# Mutating a nanobody against a PilZ domain protein

The target was a PilZ domain-containing protein from Gammaproteobacteria.

Target sequence: MQNFVLKFNNDRELYMAYMPFLKHGGLFIKTEEQLELGDEISLEVLMPGEIEVAKLDTVVCWITPHGAQNGTEPGVGVAFVTDENHIRNQIESALGRMLNSKDPTYTM

Starting nanobody, numbered sequentially along the chain: QLQLVESGGGLVQAGGSMRLSCAASRNFDIKVWGWHRQAPGKQRELVAKIYDGWTYYADSVKGRFTISRDNTKNTVYLQMNSLKVEDTAVYYCAALGSDGPLGYWGQGTQVTVSS

This is the structural model for those sequences.
Amino acid sequence: MQNFVLKFNNDRELYMAYMPFLKHGGLFIKTEEQLELGDEISLEVLMPGEIEVAKLDTVVCWITPHGAQNGTEPGVGVAFVTDENHIRNQIESALGRMLNSKDPTYTM
Amino acid sequence: QLQLVESGGGLVQAGGSMRLSCAASRNFDIKVWGWHRQAPGKQRELVAKIYDGWTYYADSVKGRFTISRDNTKNTVYLQMNSLKVEDTAVYYCAALGSDGPLGYWGQGTQVTVSS
Repeated sequence: MQNFVLKFNNDRELYMAYMPFLKHGGLFIKTEEQLELGDEISLEVLMPGEIEVAKLDTVVCWITPHGAQNGTEPGVGVAFVTDENHIRNQIESALGRMLNSKDPTYTM
Repeated sequence: QLQLVESGGGLVQAGGSMRLSCAASRNFDIKVWGWHRQAPGKQRELVAKIYDGWTYYADSVKGRFTISRDNTKNTVYLQMNSLKVEDTAVYYCAALGSDGPLGYWGQGTQVTVSS
């Protein structure tokens, strides 16, 4: 199991990483580590303007293909395993109207 | 396991048209379909996306490309009109589902536009 830390400095960075389509939500992790679909990731997230991190259990559900980095960062999308930590609500509150944007993100 | 299979690529003259298709091997609850492309020596770019009836197009293809989906066939299409040499690329289908690890890419299909 790998450990990752994500710090979001503003709502735009959060928008680019957020995966709203997933059952419990998810986030994109910028990394060159070799990961596979289904890998378990322990994730620590610092939201914009917060000082305490949220610790989340996640599963890899998206992989940017090797060598296919046009307009996207190398990395993986991870699905939140549960919503018990309310991170989805925090993210969606921070994004507000940005949730309606159809602009591309790191995954699509 | 989900597989995405692209088809419809090939050689076409500038000004011509081509339609790409991408079919999912199973009936999954796919929320987002996308088409990306990568030209030789260039970065891969998102060309078109369809989500819940809404569409997105890169500025370079607006008015020329149309994305659509057929839910009964688990298939997404890219209609490409008024093709230009700069549209030459490998085109990749991508799909994101709502539950489980359902983020997948196709193997790509080559589109070559000759002048």

Every structure and binding outcome here was computed, and none was measured.

## Trial 1: V32I, W54S

The V32I/W54S variant was predicted to bind more tightly than the starting parent. In CDR1, Ile32 kept valine's contacts with target Phe21 and Met108, perhaps filling that greasy patch better. In CDR2, Ser54 only grazed target Lys102, where tryptophan had rested, and binder Tyr56 took up that contact. Both mutations were carried forward, though neither could be credited alone.

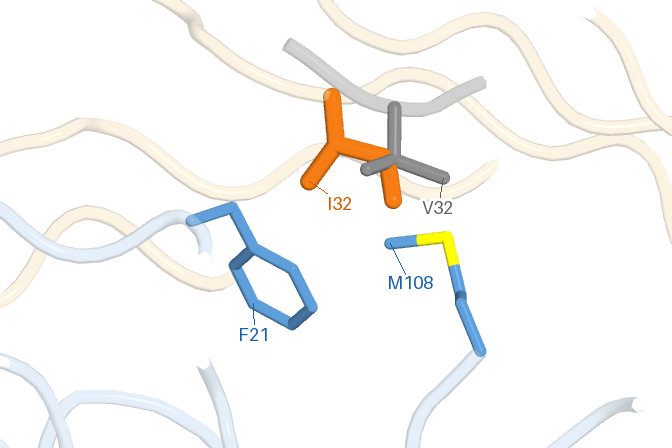
V32I beside target Phe21 and Met108, with the old side chain gray, the new one orange and target residues blue. Each close-up shows one of several predicted models, with close polar atoms joined by dashes; only those that persist from model to model count as bonds in the text.

## Trial 2: L96I, G97S, P101R

Under L96I, G97S and P101R, all in CDR3, predicted affinity moved upward. Ile96 held on to target Phe21, Trp62 and Met108 but let go of Met19 and Cys61. Ser97, like glycine, only brushed target Leu22, and Arg101 gave up proline's contacts with target Leu37 and Gly38. Meanwhile, binder Lys31 and Tyr51 gained target Phe21 and Pro20, respectively, so the nanobody may have seated better overall. This variant became the parent.

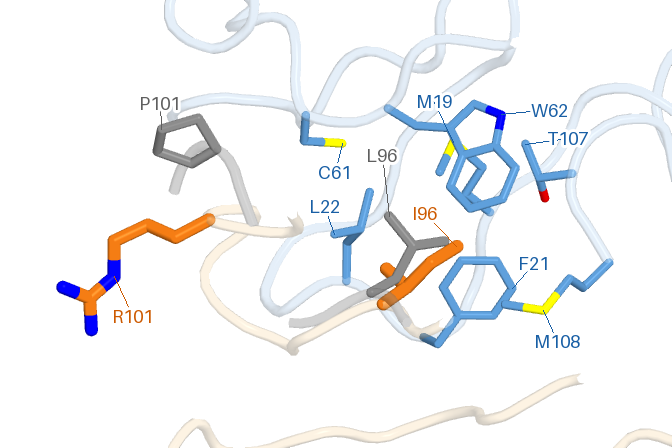
L96I and P101R, with target residues including Phe21, Trp62 and Met108.

## Trial 3: S54L, A94G, L102I

Combining S54L, A94G and L102I was likely a large setback for modelled binding. In CDR3, Ala94 had sat against target Trp62 and Met108. Glycine hardly reached Met108, and both it and binder Trp105 lost Trp62, suggesting that the missing methyl left a cavity. Ile102 gained target Cys61 and Trp62 without rescuing the variant, and Leu54 found no lasting partner.

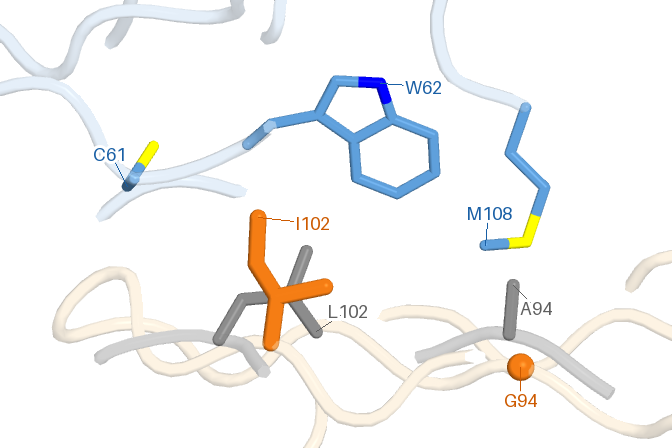
L102I and A94G near target Cys61, Trp62 and Met108.

## Trial 4: I32L, Y51V

Against this target, I32L with Y51V was computed to be strongly unfavorable. Leu32 met the same target residues as isoleucine, Phe21 and Met108. In CDR2, Tyr51 had lain against target Pro20 and Phe21, whereas valine touched target Lys102 instead. Losing an aromatic neighbor for those rings was a plausible cost, although leucine's different branching could also have mattered.

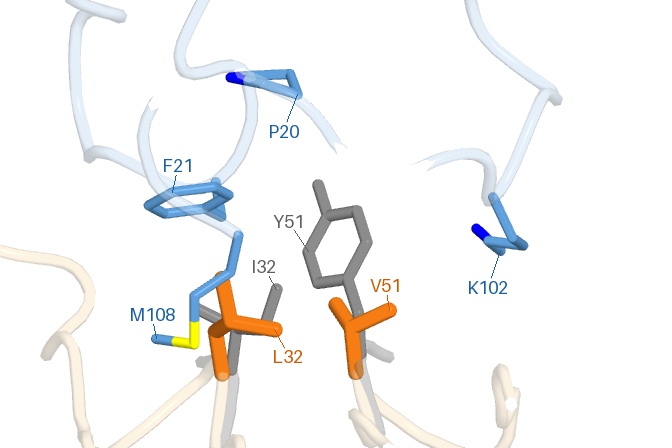
I32L and Y51V with target Pro20, Phe21, Lys102 and Met108.

## Trial 5: I32V, S54R, L102V

The prediction for I32V, S54R and L102V together: probably a worse binder. Val32 still reached target Phe21 and Met108, but with less nonpolar surface to bury. Arg54 added a hydrogen bond to the backbone of target Asn100, and Val102 remained at the fringe of target Cys61. The new bond may not have repaid the cost of ordering a long, flexible side chain.

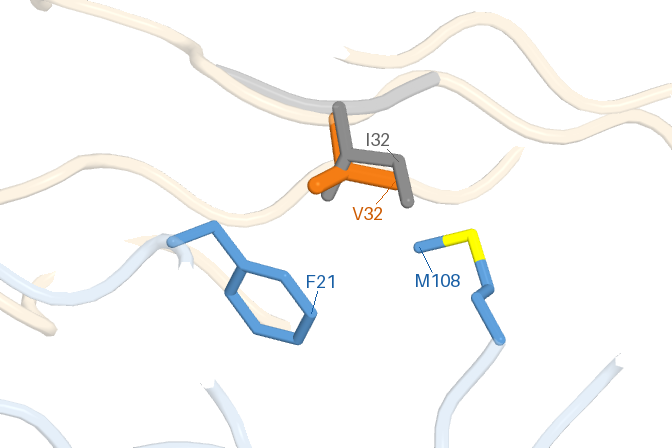
I32V next to target Phe21 and Met108.

## Trial 6: K31V, K49W

The K31V/K49W variant was one to drop, predicted to bind far worse. In the parent, Lys31 of CDR1 leaned on target Phe21, while Lys49 of CDR2 lay against target Lys102 and Met108 and hydrogen-bonded to their backbones. The variant could not be placed reliably. A bulky indole would struggle to reproduce lysine's bonds, though K31V may have shared the blame.

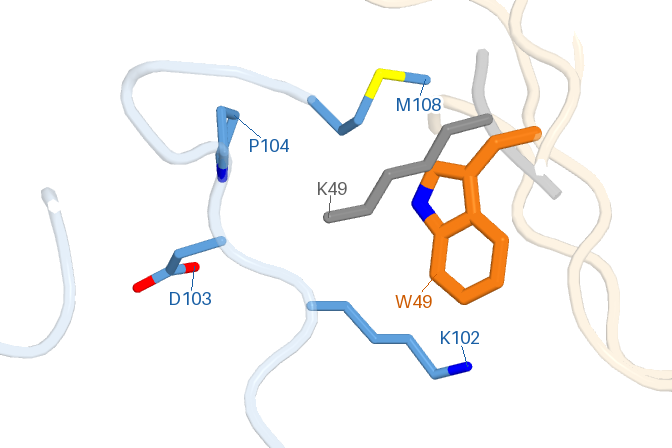
K49W with target Lys102, Asp103, Pro104 and Met108.

## Trial 7: I32T, T55A

The I32T/T55A variant was expected to bind far less tightly than the parent. No dependable binding orientation emerged. Ile32 had nestled against target Phe21 and Met108, whereas Thr55 in CDR2 only skimmed target Lys102. The likelier culprit was therefore Thr32, which kept isoleucine's branching but brought a hydroxyl to a nonpolar patch.

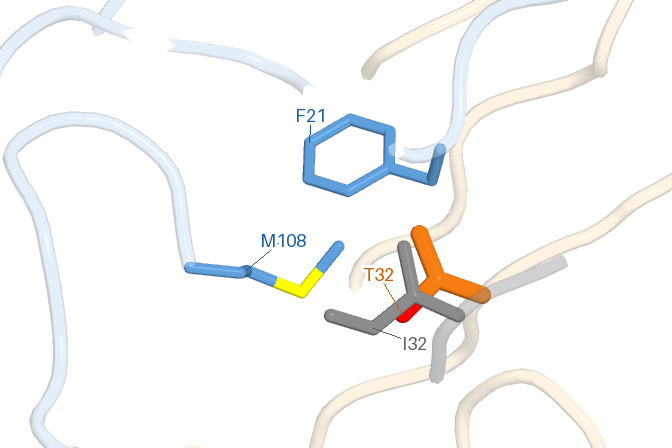
I32T alongside target Phe21 and Met108.

## Trial 8: I32V, I96L

Under I32V and I96L, computed affinity moved sharply downward. Both restored starting residues and kept their target partners: Phe21 and Met108 for Val32, and those plus Trp62 for Leu96. However, binder Lys31 lost target Phe21 and binder Tyr51 lost target Pro20. These were the contacts gained in trial 2, hinting that isoleucine's exact shape helped position neighboring loops.

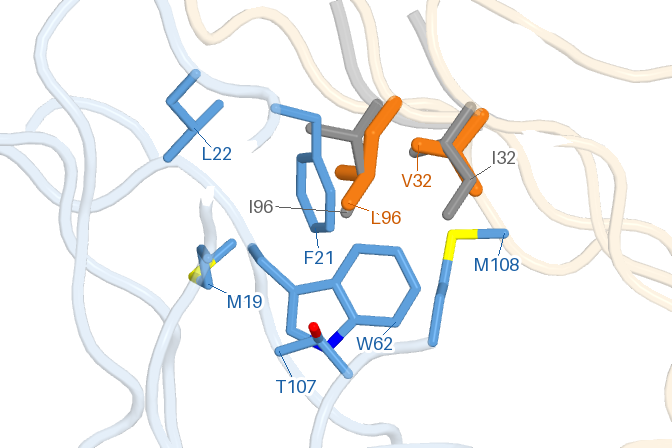
I96L and I32V among target residues including Phe21, Trp62 and Met108.

## Trial 9: I96T, L102I, Y104R

The CDR3 set I96T, L102I and Y104R was likely a major setback for predicted binding. The modelled complex was too uncertain to read. In the parent, Leu102 and Tyr104 had only grazed target Cys61 and Leu37, while Ile96 pressed against target Phe21, Trp62 and Met108. A smaller, polar threonine probably suited that hydrophobic cluster poorly.

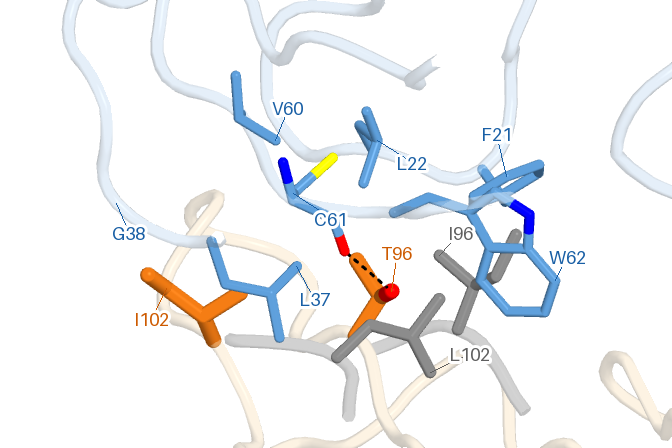
I96T and L102I with target residues including Phe21, Leu37, Cys61 and Trp62.

## Trial 10: K31V, G103W

K31V with G103W came out as highly unfavorable in the prediction. No trustworthy placement was found. Gly103 in CDR3 had scarcely touched target Leu37, but glycine can matter for its small size and backbone freedom, both of which tryptophan removes. Valine also replaced the long Lys31 side chain that had rested on target Phe21, so the cause stayed ambiguous.

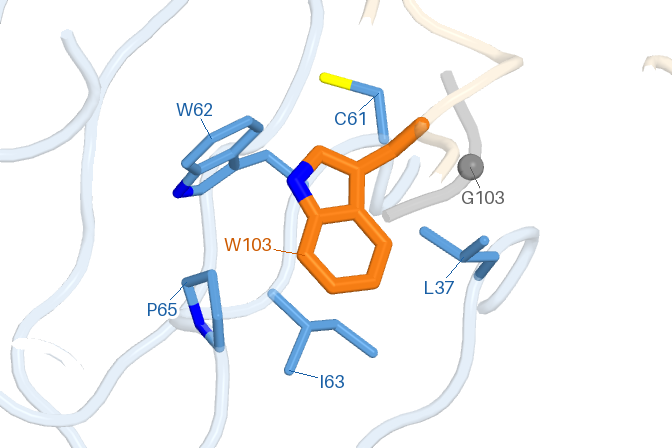
G103W near target Leu37, Cys61, Trp62, Ile63 and Pro65.

## Trial 11: A94K, A95L, G103L

The computed verdict on A94K, A95L and G103L: probably a much worse binder. The variant had no convincing docked arrangement. Ala94 had fitted against target Trp62 and Met108, with Ala95 at their margin and Gly103 just reaching target Leu37. Enlarging all three may have crowded CDR3, and lysine would have brought a charge to a nonpolar site.

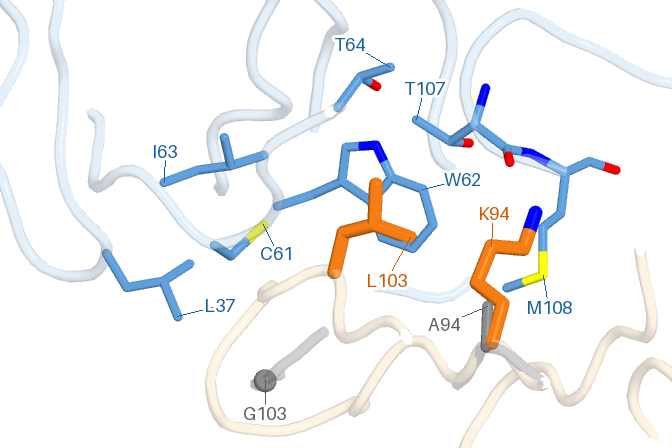
G103L and A94K laid onto the parent's pose, near target Leu37, Trp62 and Met108.

## Trial 12: I32N, Y51E

The I32N/Y51E variant was discarded, with far weaker binding predicted. Its position on the target was unresolved. Ile32 had covered target Phe21 and Met108, and Tyr51 had covered target Pro20 and Phe21. An amide and a carboxylate are costly to pull out of water, and these side chains presumably offered little in return.

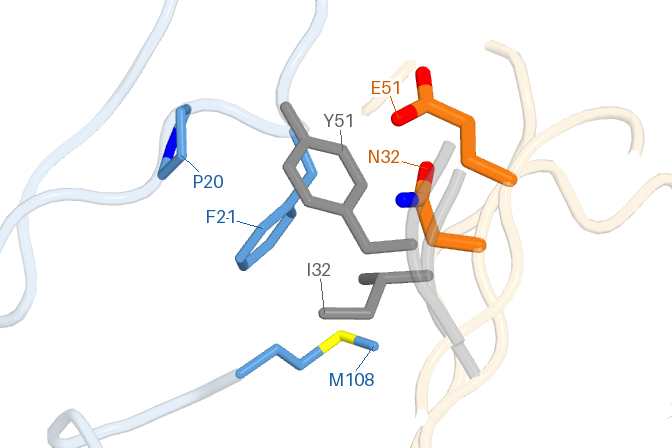
I32N and Y51E with target Pro20, Phe21 and Met108.

## Trial 13: S54G, L102N

The S54G/L102N variant was predicted to bind more tightly than the parent. Like their predecessors, Gly54 and Asn102 only brushed target Lys102 and Cys61, respectively. Binder Tyr51 lost target Pro20 and binder Ile96 lost target Phe21, so the contacts did not explain the gain. Glycine may have eased the CDR2 turn. Both mutations passed into the new parent.

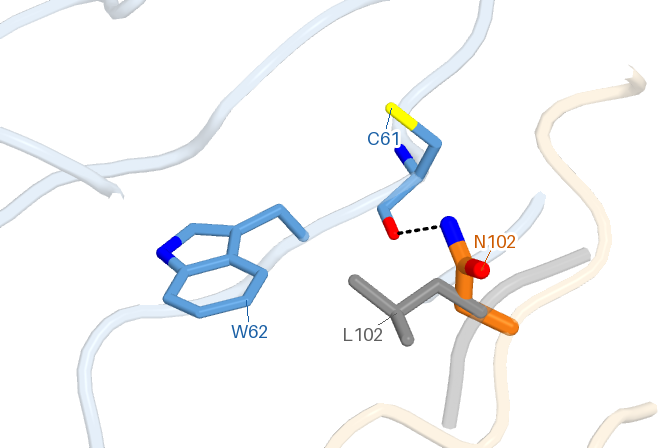
L102N beside target Cys61 and Trp62.

## Trial 14: K31D, K49D, Y104D

Under K31D, K49D and Y104D, modelled affinity fell steeply. The variant lacked a credible bound structure. Aspartate could not donate the hydrogen bonds that Lys49 had made to the backbone of target Lys102 and Met108. Short and charged, it also seemed a poor substitute for Lys31 on target Phe21 and Tyr104 on target Leu37.

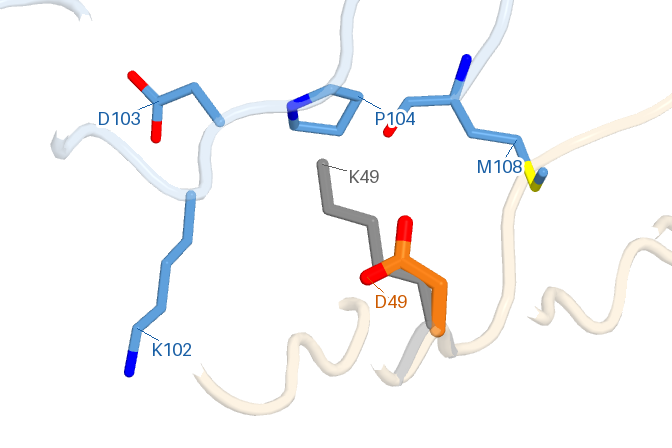
K49D laid onto the parent's pose, with target Lys102, Asp103, Pro104 and Met108.

## Trial 15: K31F, I32H, N102I

Together, K31F, I32H and N102I were likely a severe setback for predicted binding. Their new contacts could not be established. Lys31 and Ile32 had shared target Phe21, so two adjacent rings may have crowded it, with histidine also adding polarity near target Met108. Asn102 had been only marginally in touch with target Cys61.

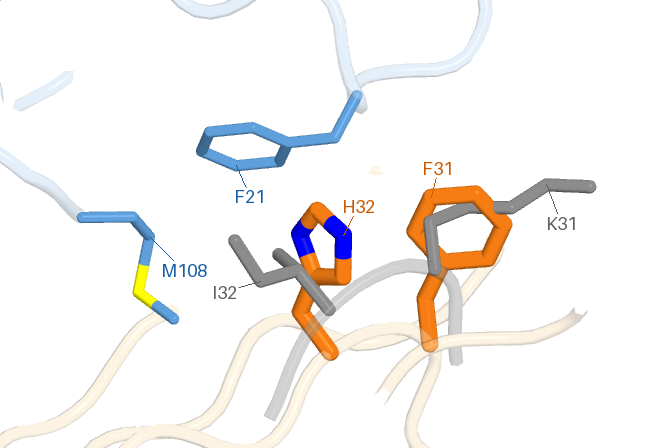
I32H and K31F by target Phe21 and Met108.

## Trial 16: G54R, R101P, N102G

For this target, G54R with R101P and N102G was predicted to be unfavorable. Arg54 lay against target Asn100 and hydrogen-bonded to its backbone, while Pro101 and Gly102 only skimmed target Cys61. Binder Tyr51 and Ile96 even regained target Pro20 and Phe21. The contacts thus left the decline unexplained, though exchanging glycines and adding proline could have altered the loops' preferred shapes.

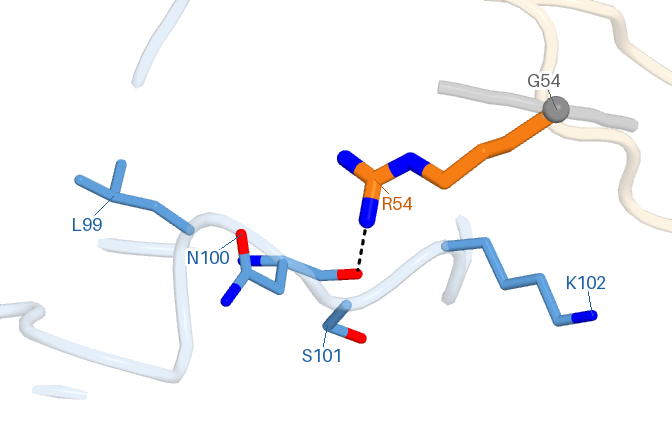
G54R with target Leu99, Asn100, Ser101 and Lys102.

## Trial 17: K49V, N102V

The prediction for K49V with N102V: probably a far worse binder. The nanobody found no well-defined position. Asn102 had hardly engaged target Cys61, so suspicion fell on Val49, which had neither the reach nor the amine to bond with the backbone of target Lys102 and Met108.

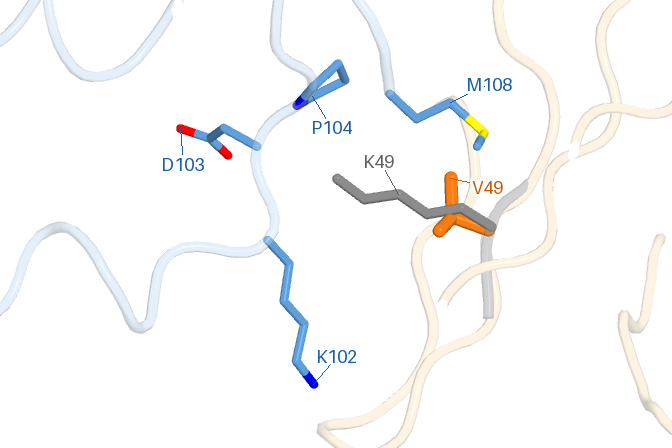
K49V laid onto the parent's pose, beside target Lys102, Asp103, Pro104 and Met108.

## Trial 18: K31T, G54W

The K31T/G54W variant was set aside, expected to bind much worse. Thr31 stayed on target Phe21 and added a hydrogen bond to its backbone, and Trp54 settled against target Lys102. Binder Leu46 gained target Met108 and binder Ile96 regained target Phe21, but Ala94 lost target Met108. The added contacts may have come at the price of a poorer central fit.

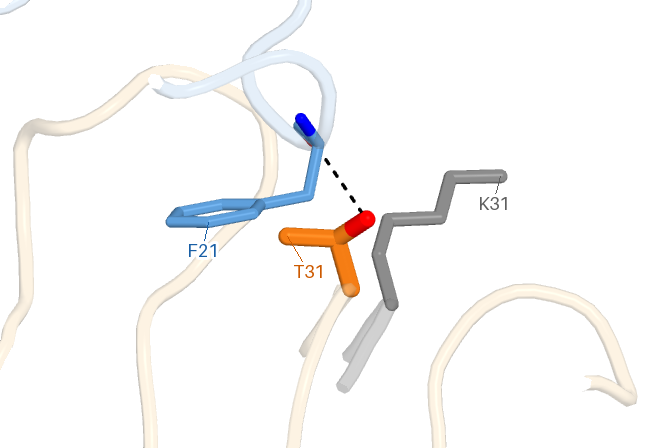
K31T next to target Phe21.

## What this target wants from a binder

The best design came from trial 13 and was predicted to bind far better than the start. It carried V32I, W54G, L96I, G97S, P101R and L102N.

Final sequence: QLQLVESGGGLVQAGGSMRLSCAASRNFDIKIWGWHRQAPGKQRELVAKIYDGGTYYADSVKGRFTISRDNTKNTVYLQMNSLKVEDTAVYYCAAISSDGRNGYWGQGTQVTVSS

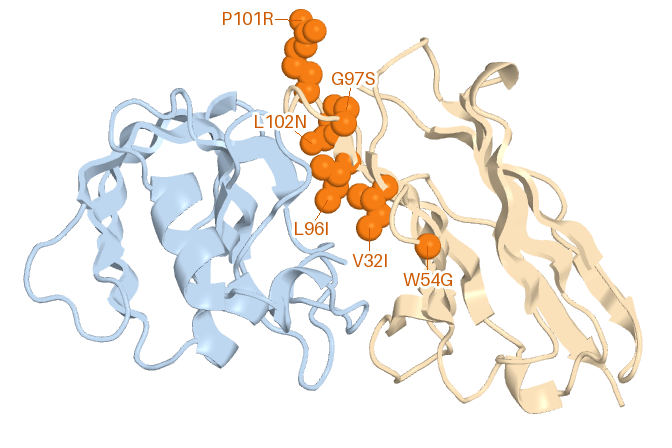
The final complex, with the target pale blue, the binder pale orange and side chains that differ from the start as orange spheres.

Mutations always came in groups, so preferences at single positions remain inferences. The predictions favored a closely fitted nonpolar center: Ile32 on target Phe21 and Met108, Ile96 on target Leu22, Trp62 and Met108, and small Ala94 on target Trp62 and Met108. Binder Lys31 and Tyr51 flanked target Phe21 with a long chain and an aromatic ring.

Around that center, they favored a long hydrogen-bond donor, Lys49, reaching the backbone of target Lys102 and Met108. Binder Tyr104 covered target Leu37. Other contacts came from residues never mutated: Tyr56 met target Lys102 and Pro104, Ser98 paired backbones with target Lys23, and framework Trp105 lay on target Trp62 and Pro65 while bonding to the backbone of Ile63.

At the binder's edge, the predictions leaned toward glycine or serine at 54 and asparagine at 102. They disfavored variants with polar residues at 32 or 96, replacements for Lys31, Lys49, Tyr51 or Ala94, or bulk at 54 or 103. Extra peripheral contacts repeatedly accompanied weaker predicted binding, so preserving the central fit appeared to matter more than adding to the rim.